The target is an IclR family pca regulon transcriptional regulator from Rhodobacterales.

Target sequence: MATPLNGSLIKAFEILDLFSEQQPQKTAADVAQALDMSASTAHRFLVTLEEVGAVVQVRRGAYSLGHHIERLGRIAERTNPLATAVQPVITQISSRLNESVMAGQLTREGVVCIATAIAPRPISVNIQVGRLLDLHLSAQGKLWLAHMEPEARDARIKDLIRAGKMTDAYGQTLYREIDVAWRDGFACNRGESEPDIGAVAVPVFDGAGVMRMTLSAFGMASRFTADHEAQIAARLREAAQEVSNAIPG

Starting minibinder: MKPSSEEYVLNPPGGEPLHVGDYVRGASPEDRRRIYAGFAELALNDEDDPEAIARVQALLREAAARARRR

Predicted structure:
Amino acid sequence: MATPLNGSLIKAFEILDLFSEQQPQKTAADVAQALDMSASTAHRFLVTLEEVGAVVQVRRGAYSLGHHIERLGRIAERTNPLATAVQPVITQISSRLNESVMAGQLTREGVVCIATAIAPRPISVNIQVGRLLDLHLSAQGKLWLAHMEPEARDARIKDLIRAGKMTDAYGQTLYREIDVAWRDGFACNRGESEPDIGAVAVPVFDGAGVMRMTLSAFGMASRFTADHEAQIAARLREAAQEVSNAIPG
Amino acid sequence: MKPSSEEYVLNPPGGEPLHVGDYVRGASPEDRRRIYAGFAELALNDEDDPEAIARVQALLREAAARARRR
């Protein structure tokens, strides 16, 4: 018997998810339009969220994420045992590769960065903890899709197409890339026509064979030749084994 | 969201990190091309060269100044 969910709580988090680095402020009108609710309903959610500290009014009618969210986020970050276990390993491998490295974890929204190590280069890639990467557009996302149960994978891909996040044609390309990632045991970011970040990702499994995170190196696309990607993948696999030995499981 | 060249950070010696995304989002197409060409040249030739780093830093600042005058 499934416990019925609290719709207002779900809706409150849908509102919070509208905030982003690109759009850090929202009005009741913004919320009403984005989530197809009345302006008065959106206003009542925002006032309630403000009362509990989840949002703060930064000017008349405009809200930003509040201190309560920041505080809870810091606690979650500092008490994440996977992030604690992975950090020393990615710090060391980032130094050996001289490329930035992150650890990613699957969420409902995509792959979230749980730990990062930035290479000491004049040009670096800085993906911060908490940053969300698209499941269908990132090397790490392709690995997670490759290791999902087929029904769960197909549902996620169908939902992305349904939401307009990708076309059916791109979905077919993604399935082929998932097969390659499964076969090779790593995934790469294949650049578009514009300059892009090169990336190589590998999975981390626990002792029971469950995928717990991804490790990914990021850097200038020009340095990520096919031979270099294979060498990076080999180094990341060694690091993944070290992490696997360090995580409870 | 796909990682892109906006995720690049320029780390001048003795200076604060400069997040490229902050500069290219408001920049003209010409300034974006100059910035990216500067980054590509720096990465291919000698990314430890302080004069080369300073040239890219100047490209970012000039792009920001031009964007403010619009």
């Amino acid at each position: 018997m499934a416990t019925p969910l609290n719709g207002s709580l779900i809706k409150a988090f849908e509102i919070l998810d509208l905030f982003s680095e690109q759009q850090p402020q929202k009005t009741a009108a913004d919320v009403a339009q984005a989530l197809d609710m009345s302006a008065s309903t959106a206003h009542r959610f925002l006032v309630t969220l403000e009362e509990v500290g989840a949002v703060v009014q930064v000017r008349r009618g405009a809200y930003s994420l509040g201190h309560h969210i920041e505080r809870l986020g810091r606690i979650a970050e500092r008490t994440n045992p996977l992030a604690t276990a992975v950090q020393p390993v990615i710090t060391q491998i980032s130094s050996r590769l001289n490329e930035s490295v992150m650890a990613g974890q699957l969420t409902r929204e995509g792959v979230v960065c749980i730990a990062t190590a930035i290479a000491p280069r004049p040009i670096s890639v800085n993906i911060q903890v908490g940053r969300l990467l698209d499941l269908h557009l990132s090397a790490q996302g392709k690995l997670w899709l490759a290791h999902m149960e087929p029904e769960a994978r197909d549902a996620r891909i169908k939902d992305l197409i349904r939401a307009g996040k990708m076309t059916d044609a791109y979905g077919q390309t993604l399935y082929r890339e998932i097969d390659v990632a499964w076969r090779d045991g790593f995934a790469c970011n294949r650049g578009e026509s514009e300059p892009d970040i090169g990336a190589v990702a590998v999975p981390v499994f626990d002792g029971a064979g469950v995928m717990r995170m991804t490790l990914s190196a990021f850097g200038m696309a020009s340095r990520f030749t096919a031979d270099h990607e294979a060498q990076i993948a080999a180094r990341l696999r060694e690091a993944a084994q070290e992490v696997s030995n360090a995580i409870p499981g | 969201m796909k990682p892109s060249s906006e995720e690049y950070v320029l780390n001048p010696p003795g200076g604060e990190p400069l997040h490229v995304g902050d500069y290219v989002r408001g920049a003209s197409p010409e300034d974006r091309r100059r910035i990216y060409a500067g980054f590509a040249e720096l990465a291919l030739n000698d990314e430890d060269d302080p004069e080369a780093i300073a040239r890219v830093q100047a490209l970012l600042r000039e792009a920001a100044a031009r964007a403010r005058r619009r």

All structures and binding outcomes here are computed predictions rather than measurements.

## Round 1: L10H

Q: Binder residue L10, on the first strand, only grazes target P122 and I123. Does L10H improve affinity?

A: No, predicted affinity drops, and the starting design remains the parent. No reliable pose emerges, but polar histidine may be a poor neighbor for these nonpolar residues.

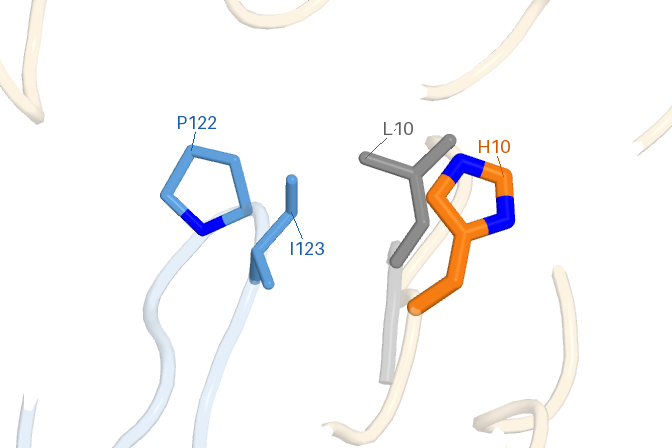
L10H beside target P122 and I123, with the old side chain gray, the new one orange and target residues blue. Each close-up shows one of several predicted models, with close polar atoms joined by dashes; a bond that most other predictions lack is treated as absent in the text.

## Round 2: K2F/A43M

Q: Loop residue K2 touches target L137 and forms salt bridges with E192 and D196, while A43, on the binder's second helix, meets target M220. Which binds more strongly, K2F/A43M or the parent?

A: Neither; they are predicted to be equivalent. In a shifted pose, F2 makes no lasting contact, while M43 reaches target I123, D196 and M220. Extra packing may offset the lost salt bridges.

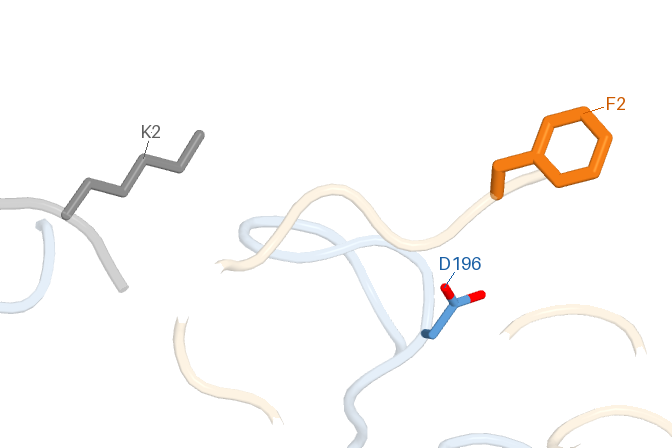
K2F near target D196, with the old binder laid onto the new pose.

## Round 3: L10M/E47D

Q: L10 brushes the target, while loop residue E47 pairs with target R121 and R223 and touches P122. Does L10M/E47D retain less affinity than the parent?

A: No, predicted affinity is about the same. M10 rests on target I123, and the shorter D47 keeps both salt bridges while touching target M220, so either acid apparently fits.

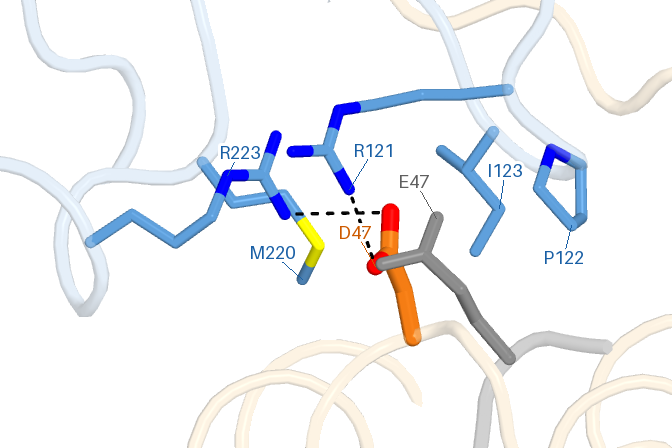
E47D with target R121, M220 and R223.

## Round 4: M1R

Q: The binder's M1 lies against target R131 and hydrogen-bonds through its backbone to D134. Would M1R disrupt binding?

A: No, modelled binding looks undisturbed. R1 hardly reaches target D134 and binder K2 loses its salt bridges, suggesting that these terminal contacts contribute little.

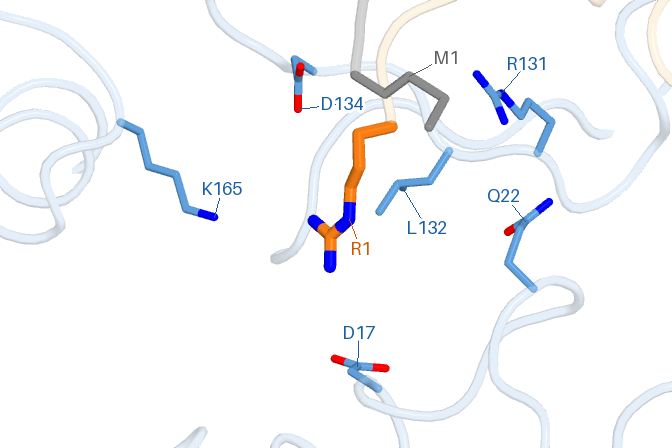
M1R near target R131, L132 and D134.

## Round 5: P3G/E7F/I53P

Q: In the opening loop, P3 nestles against target I127, L133, I197 and F218. E7 bonds to target N126's backbone, pairs with R131 and touches I197. I53, on the third helix, meets target P122. Does P3G/E7F/I53P make a weaker binder?

A: No, predicted binding is essentially unchanged. The pose shifts, leaving G3 and P53 largely disengaged. F7 keeps the backbone bond and contacts target I127, R131, E194 and I197, perhaps compensating.

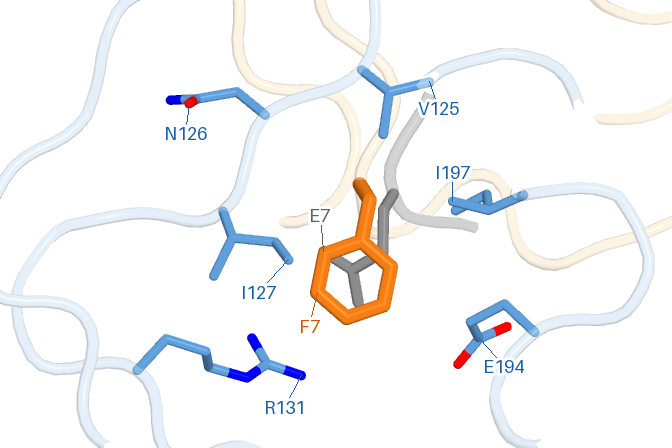
E7F among target N126, I127, R131, E194 and I197.

## Round 6: M1Q/E47R

Q: M1 contacts target R131 and D134, and E47 bridges target R121 and R223. Does M1Q/E47R do anything to binding at all?

A: Not really, the prediction is neutral. Q1 keeps the backbone bonds, R47 disengages, and binder D48 settles against target P122. Tolerance of this charge reversal suggests that E47's salt bridges are dispensable.

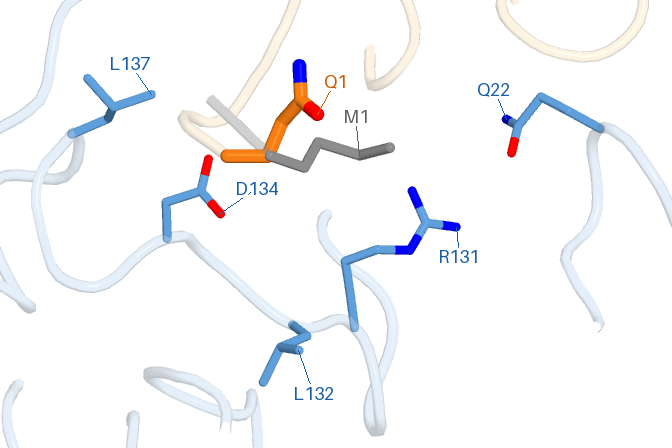
M1Q near target R131, D134 and L137.

## Round 7: M1H

Q: M1 offers its side chain to target R131 and its backbone to D134. Could you tell me whether M1H improves affinity?

A: Predicted affinity holds steady. H1 keeps the bonds to target D134, which plausibly have no need of methionine's side chain.

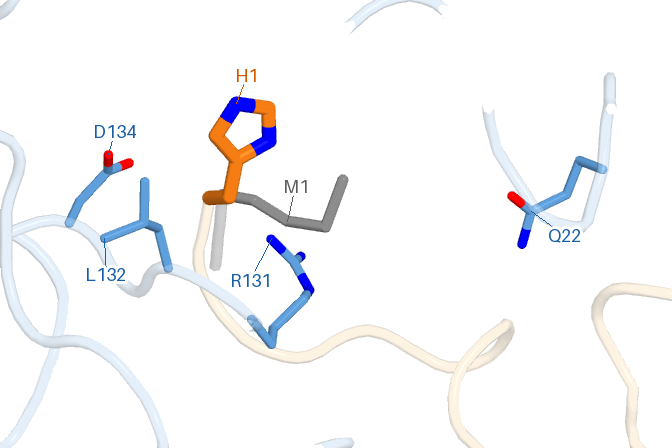
M1H beside target R131, L132 and D134.

## Round 8: V9S/N11Y/L42F

Q: Strand residue V9 pairs backbones with target S124 and touches N126. N11, just past the strand, hydrogen-bonds to target R121, P122 and S124. L42, on the second helix, meets target I123. How does V9S/N11Y/L42F rank against the parent?

A: The parent is predicted to bind more strongly, and the variant finds no convincing pose. Tyrosine may break asparagine's hydrogen bonds, serine may weaken the strand, or phenylalanine may crowd the interface; these effects cannot be separated.

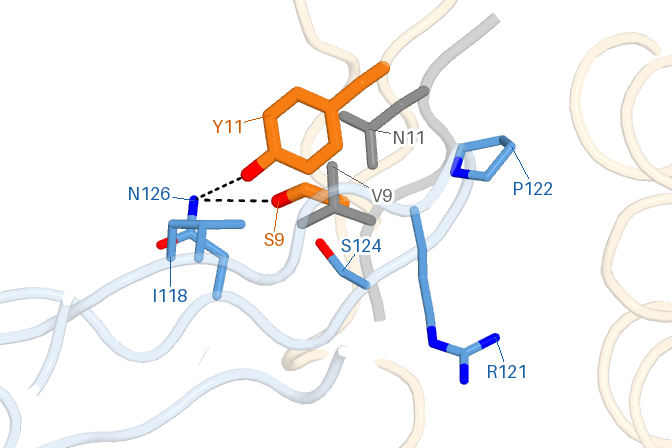
N11Y and V9S with target R121, P122, S124 and N126.

## Round 9: Y8I

Q: Strand residue Y8 contacts target I123, V125, I197 and M220 and hydrogen-bonds to D196's backbone. Does Y8I retain less affinity than the parent?

A: No, it is predicted to hold far more, and becomes the parent. I8 sits against target P195 and I197, while binder Y36 gains contact with target E194. Isoleucine touches fewer residues, but its compact, beta-branched shape may favor the strand and let its neighbors seat better.

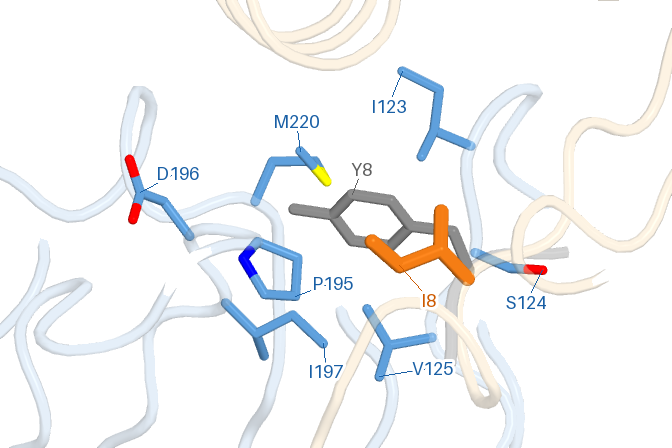
Y8I among target I123, V125, P195, I197 and M220.

## Round 10: L42I

Q: L42 leans from the second helix onto target I123. Would L42I disrupt binding?

A: Yes, predicted binding weakens, so the parent stays. I42 still meets I123, but binder S5 and Y36 lose touch with target P195 and E194, respectively. Branching nearer the backbone may alter how this parent's helix sits.

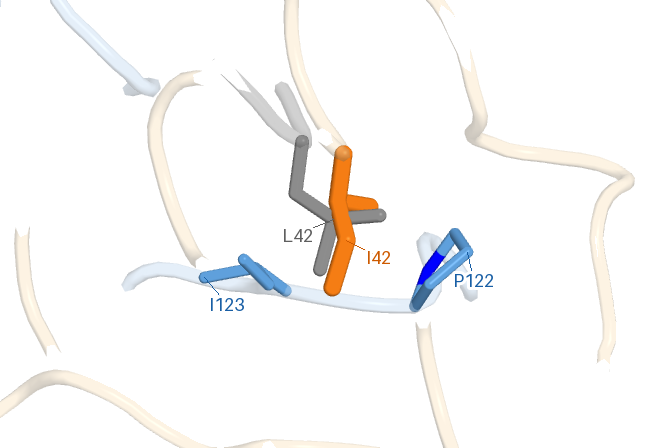
L42I beside target P122 and I123.

## Round 11: F39I/N45H

Q: F39, on the second helix, also touches target I123, while loop residue N45 has no stable target partner. Does F39I/N45H weaken the binder?

A: No, computed binding is about the same. I39 keeps the contact and H45 stays unengaged, so a smaller hydrophobic residue seems sufficient at 39.

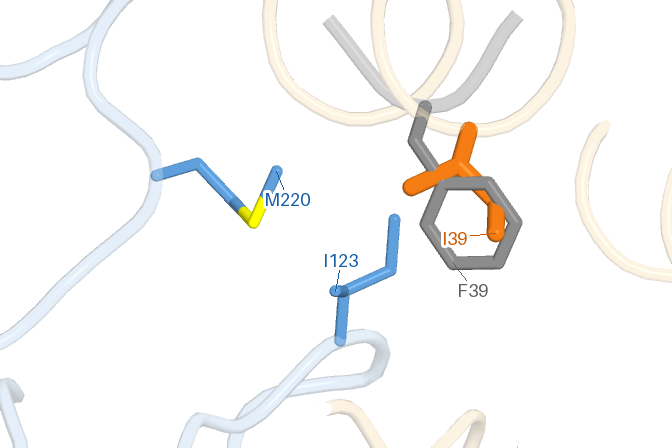
F39I with target I123 and M220.

## Round 12: F39I

Q: The parent still has F39 against target I123. Does F39I alone do anything to binding?

A: Not really, it is predicted to be neutral. I39 reaches target I123 and M220, again suggesting that the aromatic ring is optional.

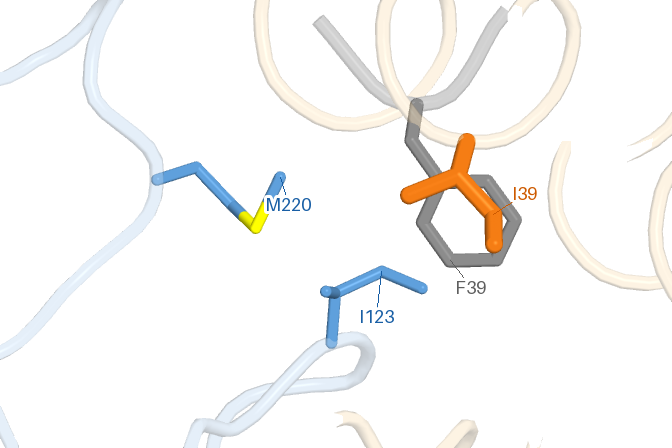
F39I beside target I123 and M220.

## Round 13: E7L/Y36F/F39I

Q: E7 now contacts target N126 and I127 and pairs with R131. On the second helix, Y36 touches target E194 and P195, and F39 meets target I123. Does E7L/Y36F/F39I improve affinity?

A: Yes, predicted affinity improves, and all three mutations carry forward. The pose shifts, releasing M1's bonds to target D134. L7 keeps the backbone bond to target N126 and lies against V125, R131 and I197. F36 skims target D196, and I39 stays on target I123. Since F39I alone is neutral, the gain probably involves one or both other mutations, perhaps through leucine's nonpolar packing.

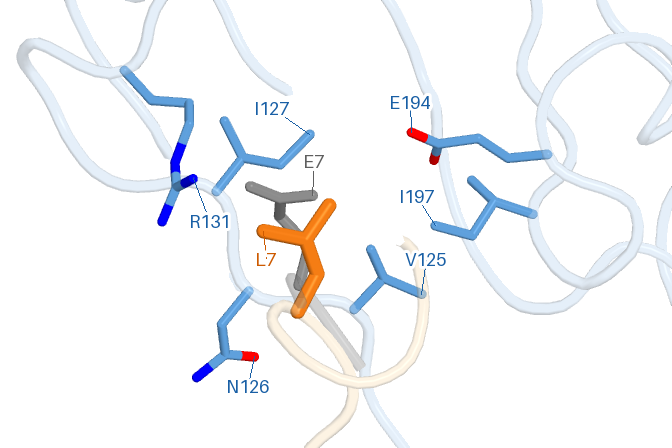
E7L among target V125, N126, R131 and I197.

## Round 14: L42I/D48P

Q: L42 now rests on target P122 and I123, while loop residue D48 only brushes P122. Which binds more strongly, L42I/D48P or the parent?

A: The variant is predicted to be stronger and becomes the parent. P48 sits against target P122, which binder I53 leaves, while I42 and A43 meet target I123. Proline may stiffen the loop and add nonpolar contact. L42I alone hurts in round 10, but that parent differs, so D48P cannot take sole credit.

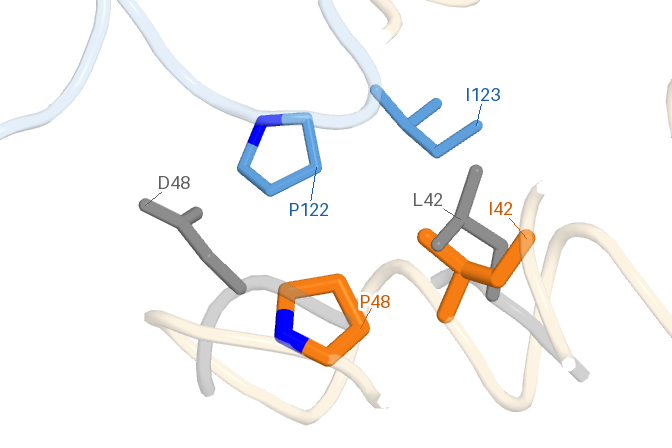
L42I and D48P with target P122 and I123.

## Round 15: S4N/I8V/V9L

Q: Loop residue S4 hydrogen-bonds to target E194 and D196 and touches I197. I8 now meets target M220, and V9 lies along target S124 and N126. Does S4N/I8V/V9L retain less affinity than the parent?

A: No, predicted affinity is similar, and the parent stays. N4 bonds to target P195's backbone, while V8 and L9 preserve the strand's contacts, probably because both changes are conservative.

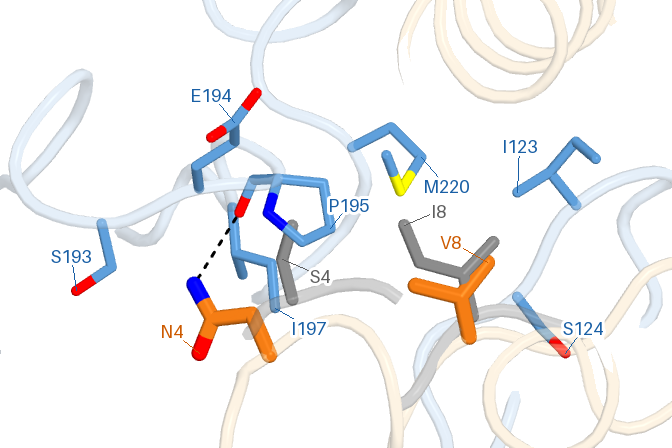
S4N and I8V near target E194, P195, I197 and M220.

## What this target wants

The best design comes from round 14. It carries E7L/Y8I/Y36F/F39I/L42I/D48P and is predicted to bind far better than the start.

Final sequence: MKPSSELIVLNPPGGEPLHVGDYVRGASPEDRRRIFAGIAEIALNDEPDPEAIARVQALLREAAARARRR

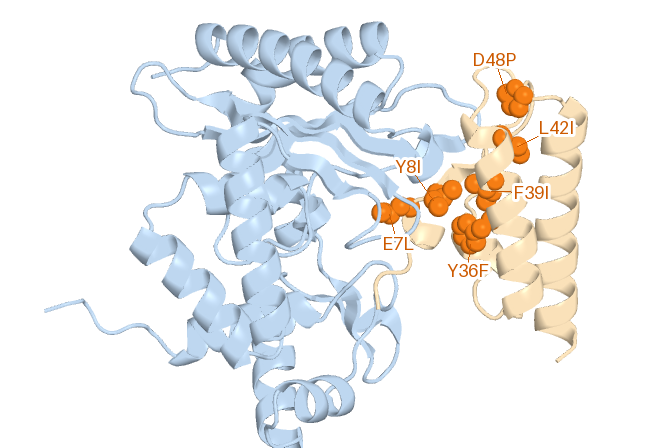
The final complex, with the target pale blue, the binder pale orange and side chains that differ from the start as orange spheres.

The predictions favor a binder whose residues 7, 9 and 11 pair backbones with target N126, S124 and P122. The clearest side-chain preference is at binder position 8: compact, branched isoleucine far outperforms tyrosine, and valine is tolerated in combination. Leucine suits position 7, nonpolar residues suit 9 and 10, and asparagine at 11 supplies further hydrogen bonds.

Beside this strand, the favored design covers target P122, I123 and M220 with nonpolar I39, I42, A43 and P48, although isoleucine at 42 appears to depend on context. Positions 1, 2 and 47 seem permissive; in the final model, it is binder D46 that pairs with target R121 and R223.

The predictions argue against tyrosine at 8, histidine at 10 and the V9S/N11Y/L42F combination. Overall, they favor intact strand pairing surrounded by modestly sized hydrophobic side chains.